Researcher: The target is a DUF493 domain-containing protein from Cytophagales: MSDNFEAFKKKLDDQHDWPTDYLFKFIVPKSRETEVCDFLPKQKIKIKESKKGNYVSVSAMIEMNSSEEVMGIYEKAHKIEGLIAL

The starting binder is a nanobody, numbered sequentially: QVQLVESGGGLVQAGDSLRLSCAASGRTVDLESMGWFRQAPGKERERVASIESLFDRKDYADSVKGRFTISRDNAKRTLYLQMNTLKPEDTAVYYCAALTADLREYWGQGTQVTVSS

How does it sit?

Modeller: All structures and binding outcomes here are computed, not measured. CDR2 lies against the target's helical F5, F8, Y74 and H78 and its C-terminal loop, which CDR1 also touches. Framework R47 forms a salt bridge with target E81. CDR3 reaches the strands around target I27 and Y55.

Researcher: What does L54->I in CDR2 do?

Modeller: It is predicted to impair binding. Leucine rests against target F8, Y74, A85 and L86; with isoleucine, no reliable placement emerges. Branching next to the backbone may fit poorly here.

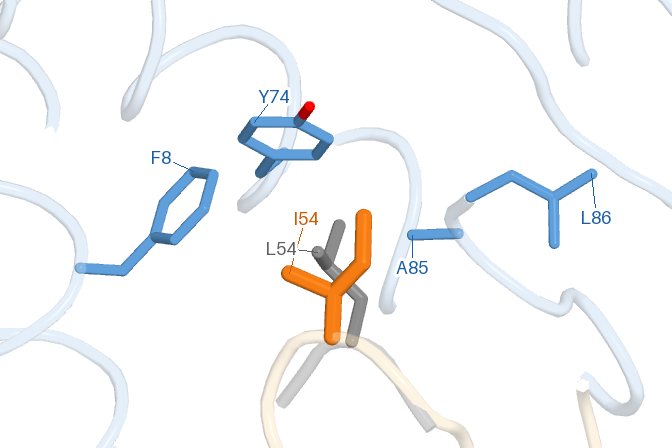
Binder swap L54->I beside target F8, Y74, A85 and L86, with the old side chain gray, the new one orange and target residues blue. Dashes in these pictures mark polar contacts in a single prediction; the text goes by what most predictions agree on, which may be fewer bonds.

Researcher: And L103->I in CDR3?

Modeller: The modelled interface is essentially unchanged, so the parent stays. Both isomers lie against target I27, K48, E49, S50 and S57, which suggests this surface accepts either shape.

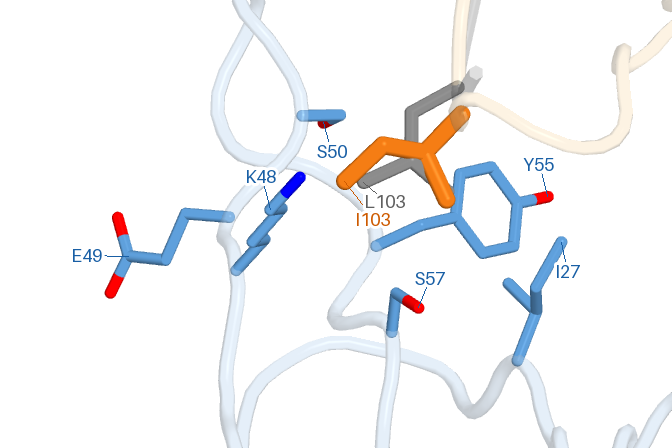
L103->I with target I27, K48, E49, S50 and S57.

Researcher: What about S33->G in CDR1?

Modeller: The calculation favors it, making this the parent. Serine presses on target I84, whereas glycine only grazes it. Removing a hydroxyl beside a hydrophobic residue may help, although binder D62 now approaches the similarly charged target E81.

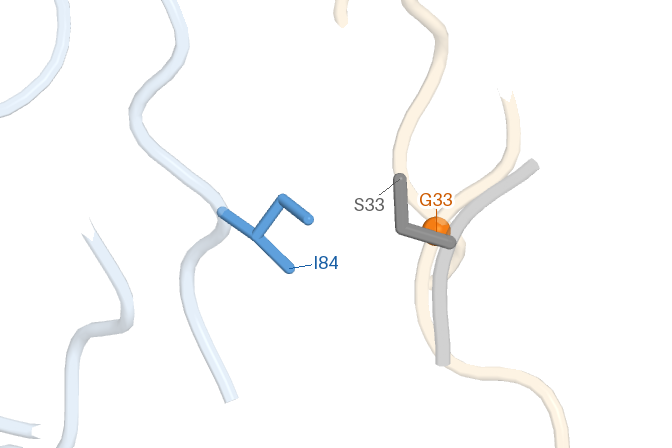
S33->G beside target I84.

Researcher: How does E52->I in CDR2 fare?

Modeller: It is predicted to impair binding severely. Glutamate touches target I84 and hydrogen-bonds to the A85 backbone. Isoleucine's side chain cannot make that bond, and the complex has no dependable pose.

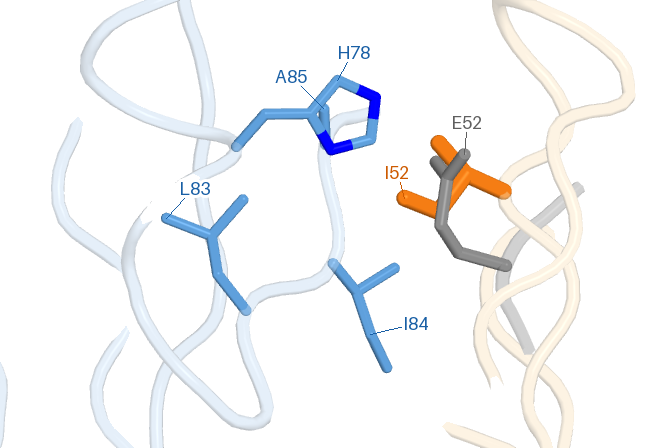
E52->I among target H78, L83, I84 and A85.

Researcher: Suppose E32->K and L54->K come together.

Modeller: The modelled interface improves, and both carry forward. Binder K32 still touches target L86. Binder K54 keeps leucine's four partners and adds a hydrogen bond to the L86 backbone, though binder E52 loses its bond to target A85. Lysine offers a greasy stem and a positive tip, plausibly suiting the target's chain end, but neither swap can take sole credit.

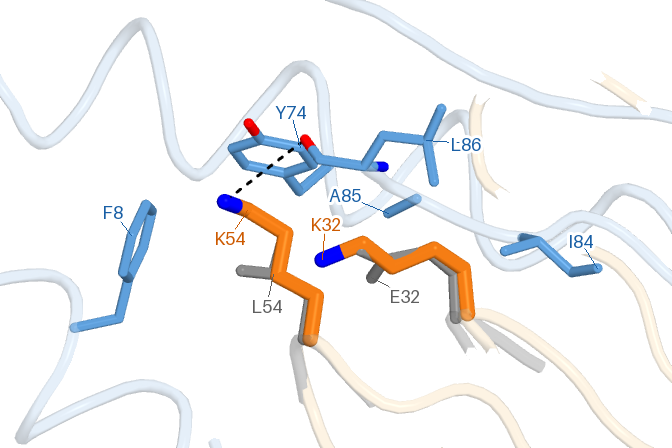
L54->K and E32->K near target F8, Y74, A85 and L86.

Researcher: Next, R57->K in CDR2 with L99->D in CDR3?

Modeller: Predicted binding stays about level, and neither is kept. Lysine retains arginine's hydrogen bond to the target H78 backbone and adds one to I80. Aspartate gives up leucine's contact with target I27 but hydrogen-bonds to target Y55. The effects could be small or could cancel.

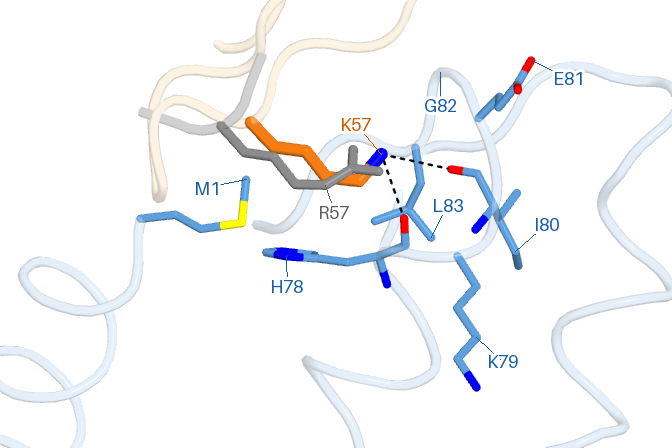
R57->K near target H78 and I80.

Researcher: What happens with F55->V in CDR2?

Modeller: The calculation strongly disfavors it. Phenylalanine nestles among target F5, F8, Y74, H78 and A85, while its backbone bonds to N4. Valine yields no trustworthy pose, probably being too small for this aromatic pocket.

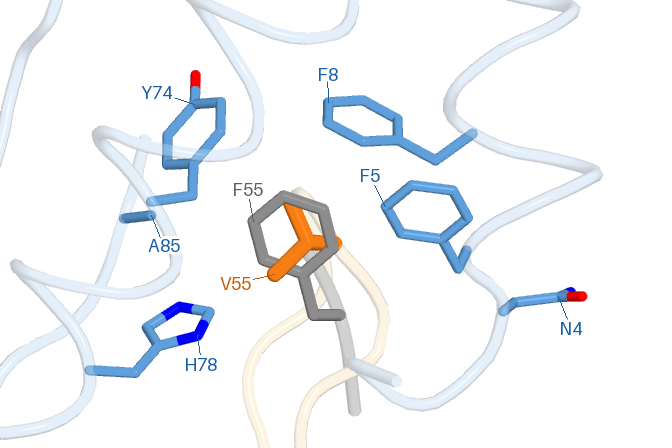
F55->V among target F5, F8, Y74, H78 and A85.

Researcher: And L99->I?

Modeller: This is predicted to improve binding and joins the parent. Leucine touches target I27, Y55 and I84; isoleucine keeps only Y55. Meanwhile, binder E52 regains its bond to target A85, and binder W107 meets target N54. The benefit may therefore come from how the rest settles.

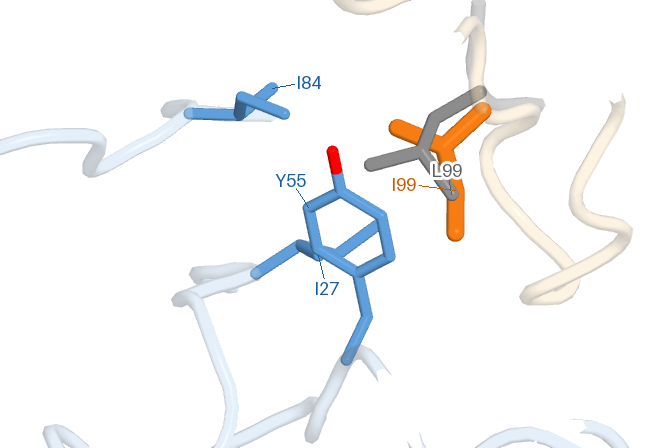
L99->I beside target I27, Y55 and I84.

Researcher: How about F55->I?

Modeller: The modelled interface deteriorates sharply. The ring's contacts give way to a faint touch on target H78, and binder E52 loses its backbone partner. Hydrophobicity alone seems insufficient here.

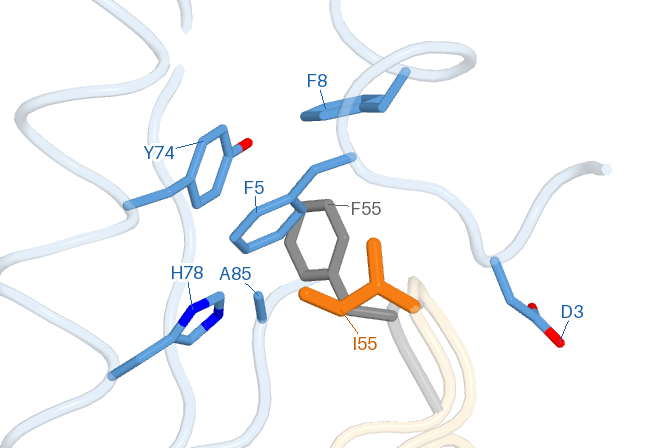
F55->I with target F5, F8, Y74 and H78.

Researcher: What do D56->G, R57->K and K58->I do together in CDR2?

Modeller: The trio is favored by the calculation and becomes the parent. Binder K57 bonds to the backbones of target H78 and I80, where arginine reached only H78. Glycine skims target N4, which aspartate did not steadily touch, and position 58 has no lasting contact either way. Binder E52 loses its A85 bond, and binder F55 leaves H78. Glycine might ease the loop's turn, but the contributions cannot be separated.

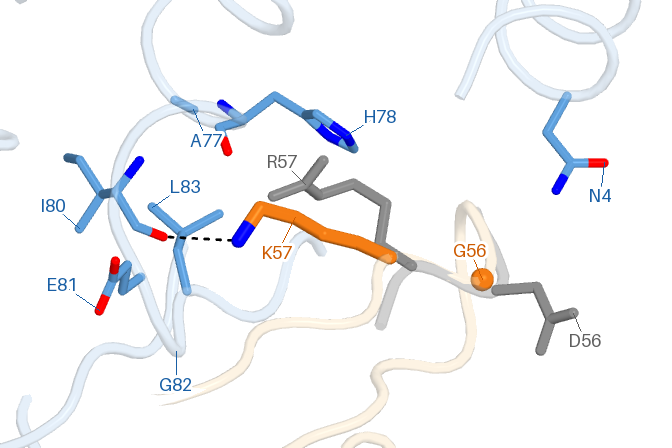
R57->K and D56->G near target N4, H78 and I80.

Researcher: Then D59->G in CDR2 with L103->I?

Modeller: The pair is predicted to impair binding, so the parent stands. Aspartate touches target E81 and hydrogen-bonds to the G82 backbone; glycine does neither, and binder K57 loses its bond to target I80. Isoleucine keeps leucine's contacts and was neutral alone on an earlier parent, making D59->G the likelier cause.

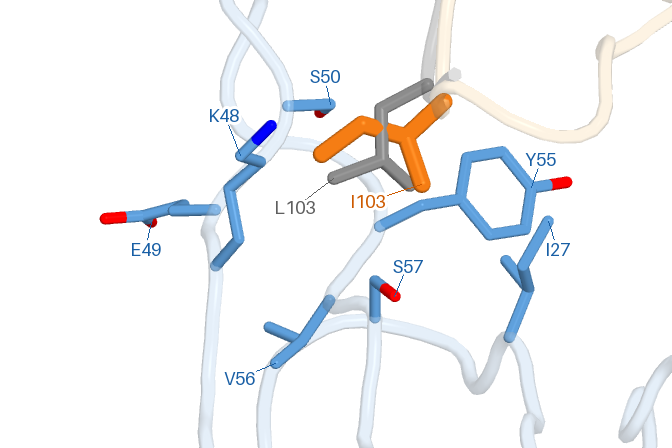
L103->I against target I27, K48, E49, S50 and S57.

Researcher: What about E52->K?

Modeller: The modelled interface deteriorates badly. Lysine spreads beyond glutamate's contact with target I84 to G82 and L83, but binder K57 loses its bond to target H78, and binder R47 leaves target G82. Another positive charge near those basic residues may unsettle them. Given the isoleucine result, glutamate seems to matter even when its A85 bond is absent.

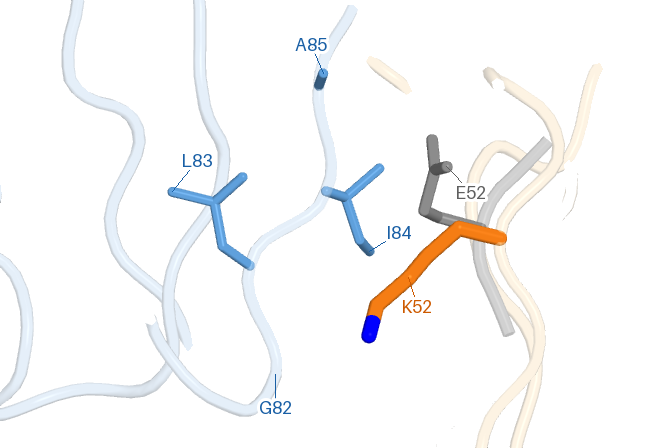
E52->K along target G82, L83, I84 and A85.

Researcher: And F55->Q?

Modeller: The calculation disfavors it. Glutamine merely brushes target H78, abandoning the ring's contacts with F5, F8, Y74 and A85, and binder K54 slips off Y74. An amide appears a poor substitute among these aromatics.

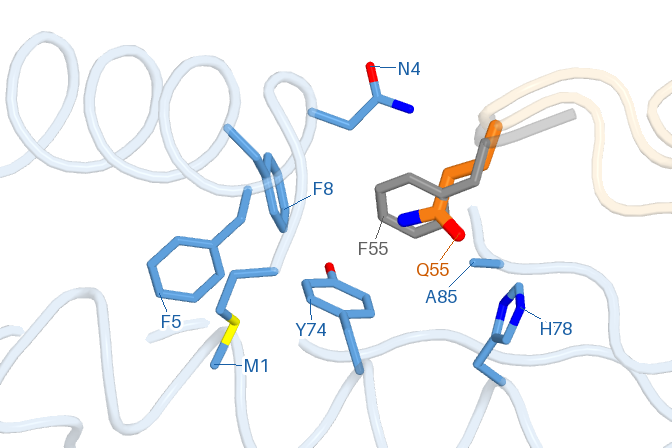
F55->Q near target F5, F8, Y74 and H78.

Researcher: How does a design with K54->L, G56->T and K57->L fare?

Modeller: It is predicted to impair binding greatly. Binder L54 keeps target A85 and L86 but loses F8, Y74 and lysine's hydrogen bond. Binder L57 touches target F5 and H78 without lysine's backbone bonds, while threonine, like glycine, grazes target N4. Losing both amine anchors is a plausible cause, though no swap is isolated.

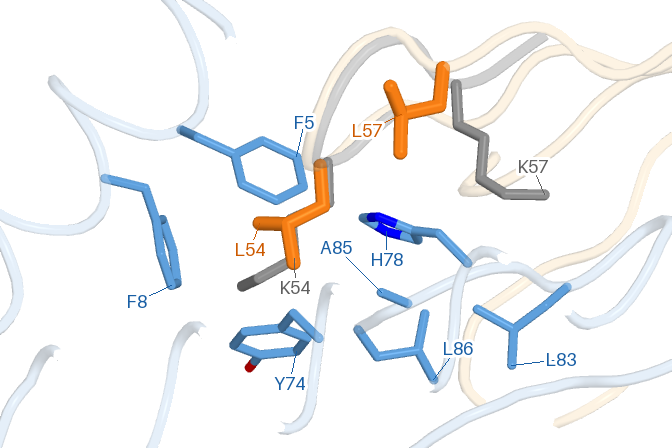
K54->L and K57->L among target F5, F8, H78, A85 and L86.

Researcher: What does F55->P do?

Modeller: It is heavily disfavored by the calculation. Proline touches target F8, Y74 and H78, but loses F5, A85 and the backbone bond to N4. Binder E52 gains hydrogen bonds, yet binder R47 loses its salt bridge with target E81. Proline is smaller and stiffens the backbone, which may shift the whole binder.

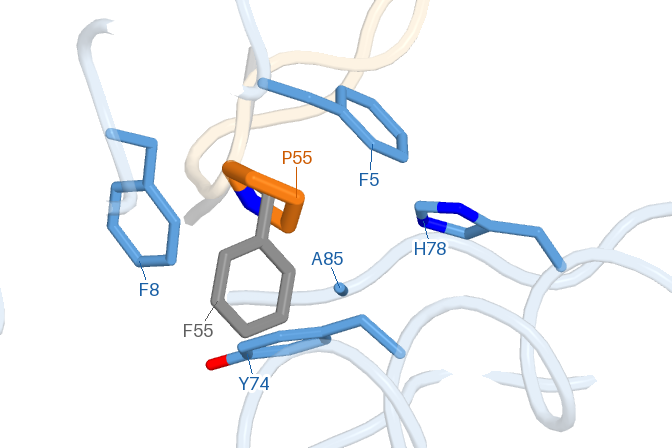
F55->P near target F5, F8, Y74 and H78, with the old binder laid onto the new pose.

Researcher: And K54->D, K57->R and I99->L together?

Modeller: The modelled interface deteriorates steeply. Aspartate loses lysine's contacts except for a slight touch on target A85, and binder F55 loses target N4 and Y74. Arginine adds a bond to the target L83 backbone, and leucine regains target I27. Both were present in earlier parents, so suspicion falls on the short, acidic aspartate, without proof.

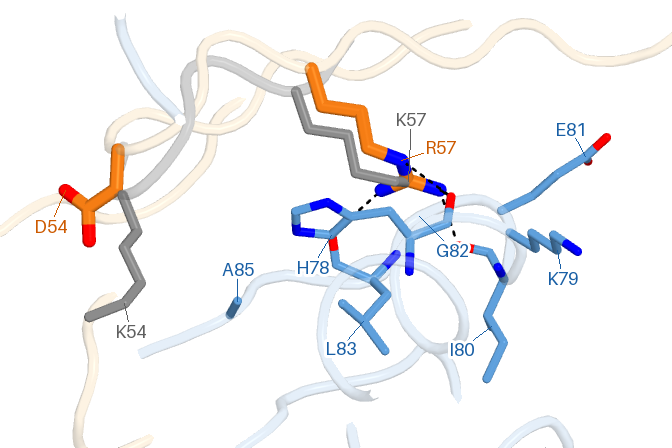
K57->R and K54->D near target H78, I80, L83 and A85.

Researcher: Which design comes out best overall?

Modeller: The one carrying E32->K, S33->G, L54->K, D56->G, R57->K, K58->I and L99->I. Its modelled interface is confident, and its predicted binding is far better than the start's.

Its sequence is: QVQLVESGGGLVQAGDSLRLSCAASGRTVDLKGMGWFRQAPGKERERVASIESKFGKIDYADSVKGRFTISRDNAKRTLYLQMNTLKPEDTAVYYCAAITADLREYWGQGTQVTVSS

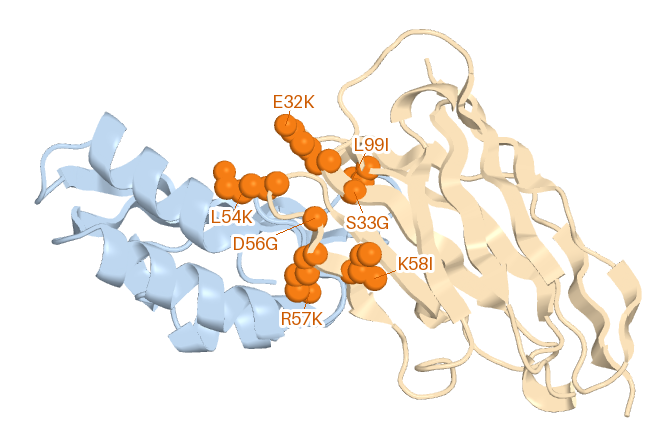
The final complex, with the target pale blue, the binder pale orange and side chains that differ from the start as orange spheres.

Researcher: So what does this target want from a binder?

Modeller: The predictions favor a CDR2 that pairs aromatic packing with hydrogen bonds to the target's backbone. Binder position 55 prefers phenylalanine against target F5, F8 and Y74, and position 52 prefers glutamate beside target I84. Position 54 suits a long side chain unbranched at its base, such as lysine reaching target L86. Position 57 suits lysine or arginine at the H78 backbone, while binder D59 and R47 hold target G82 and E81.

Elsewhere, the calculation favors glycine at binder 33 and isoleucine at 99, and accepts leucine or isoleucine at 103 against the target's strands. It argues against valine, isoleucine, glutamine or proline at 55, isoleucine or lysine at 52, and isoleucine at 54. On less direct evidence, it also discourages aspartate at 54, leucine at 57 and glycine at 59.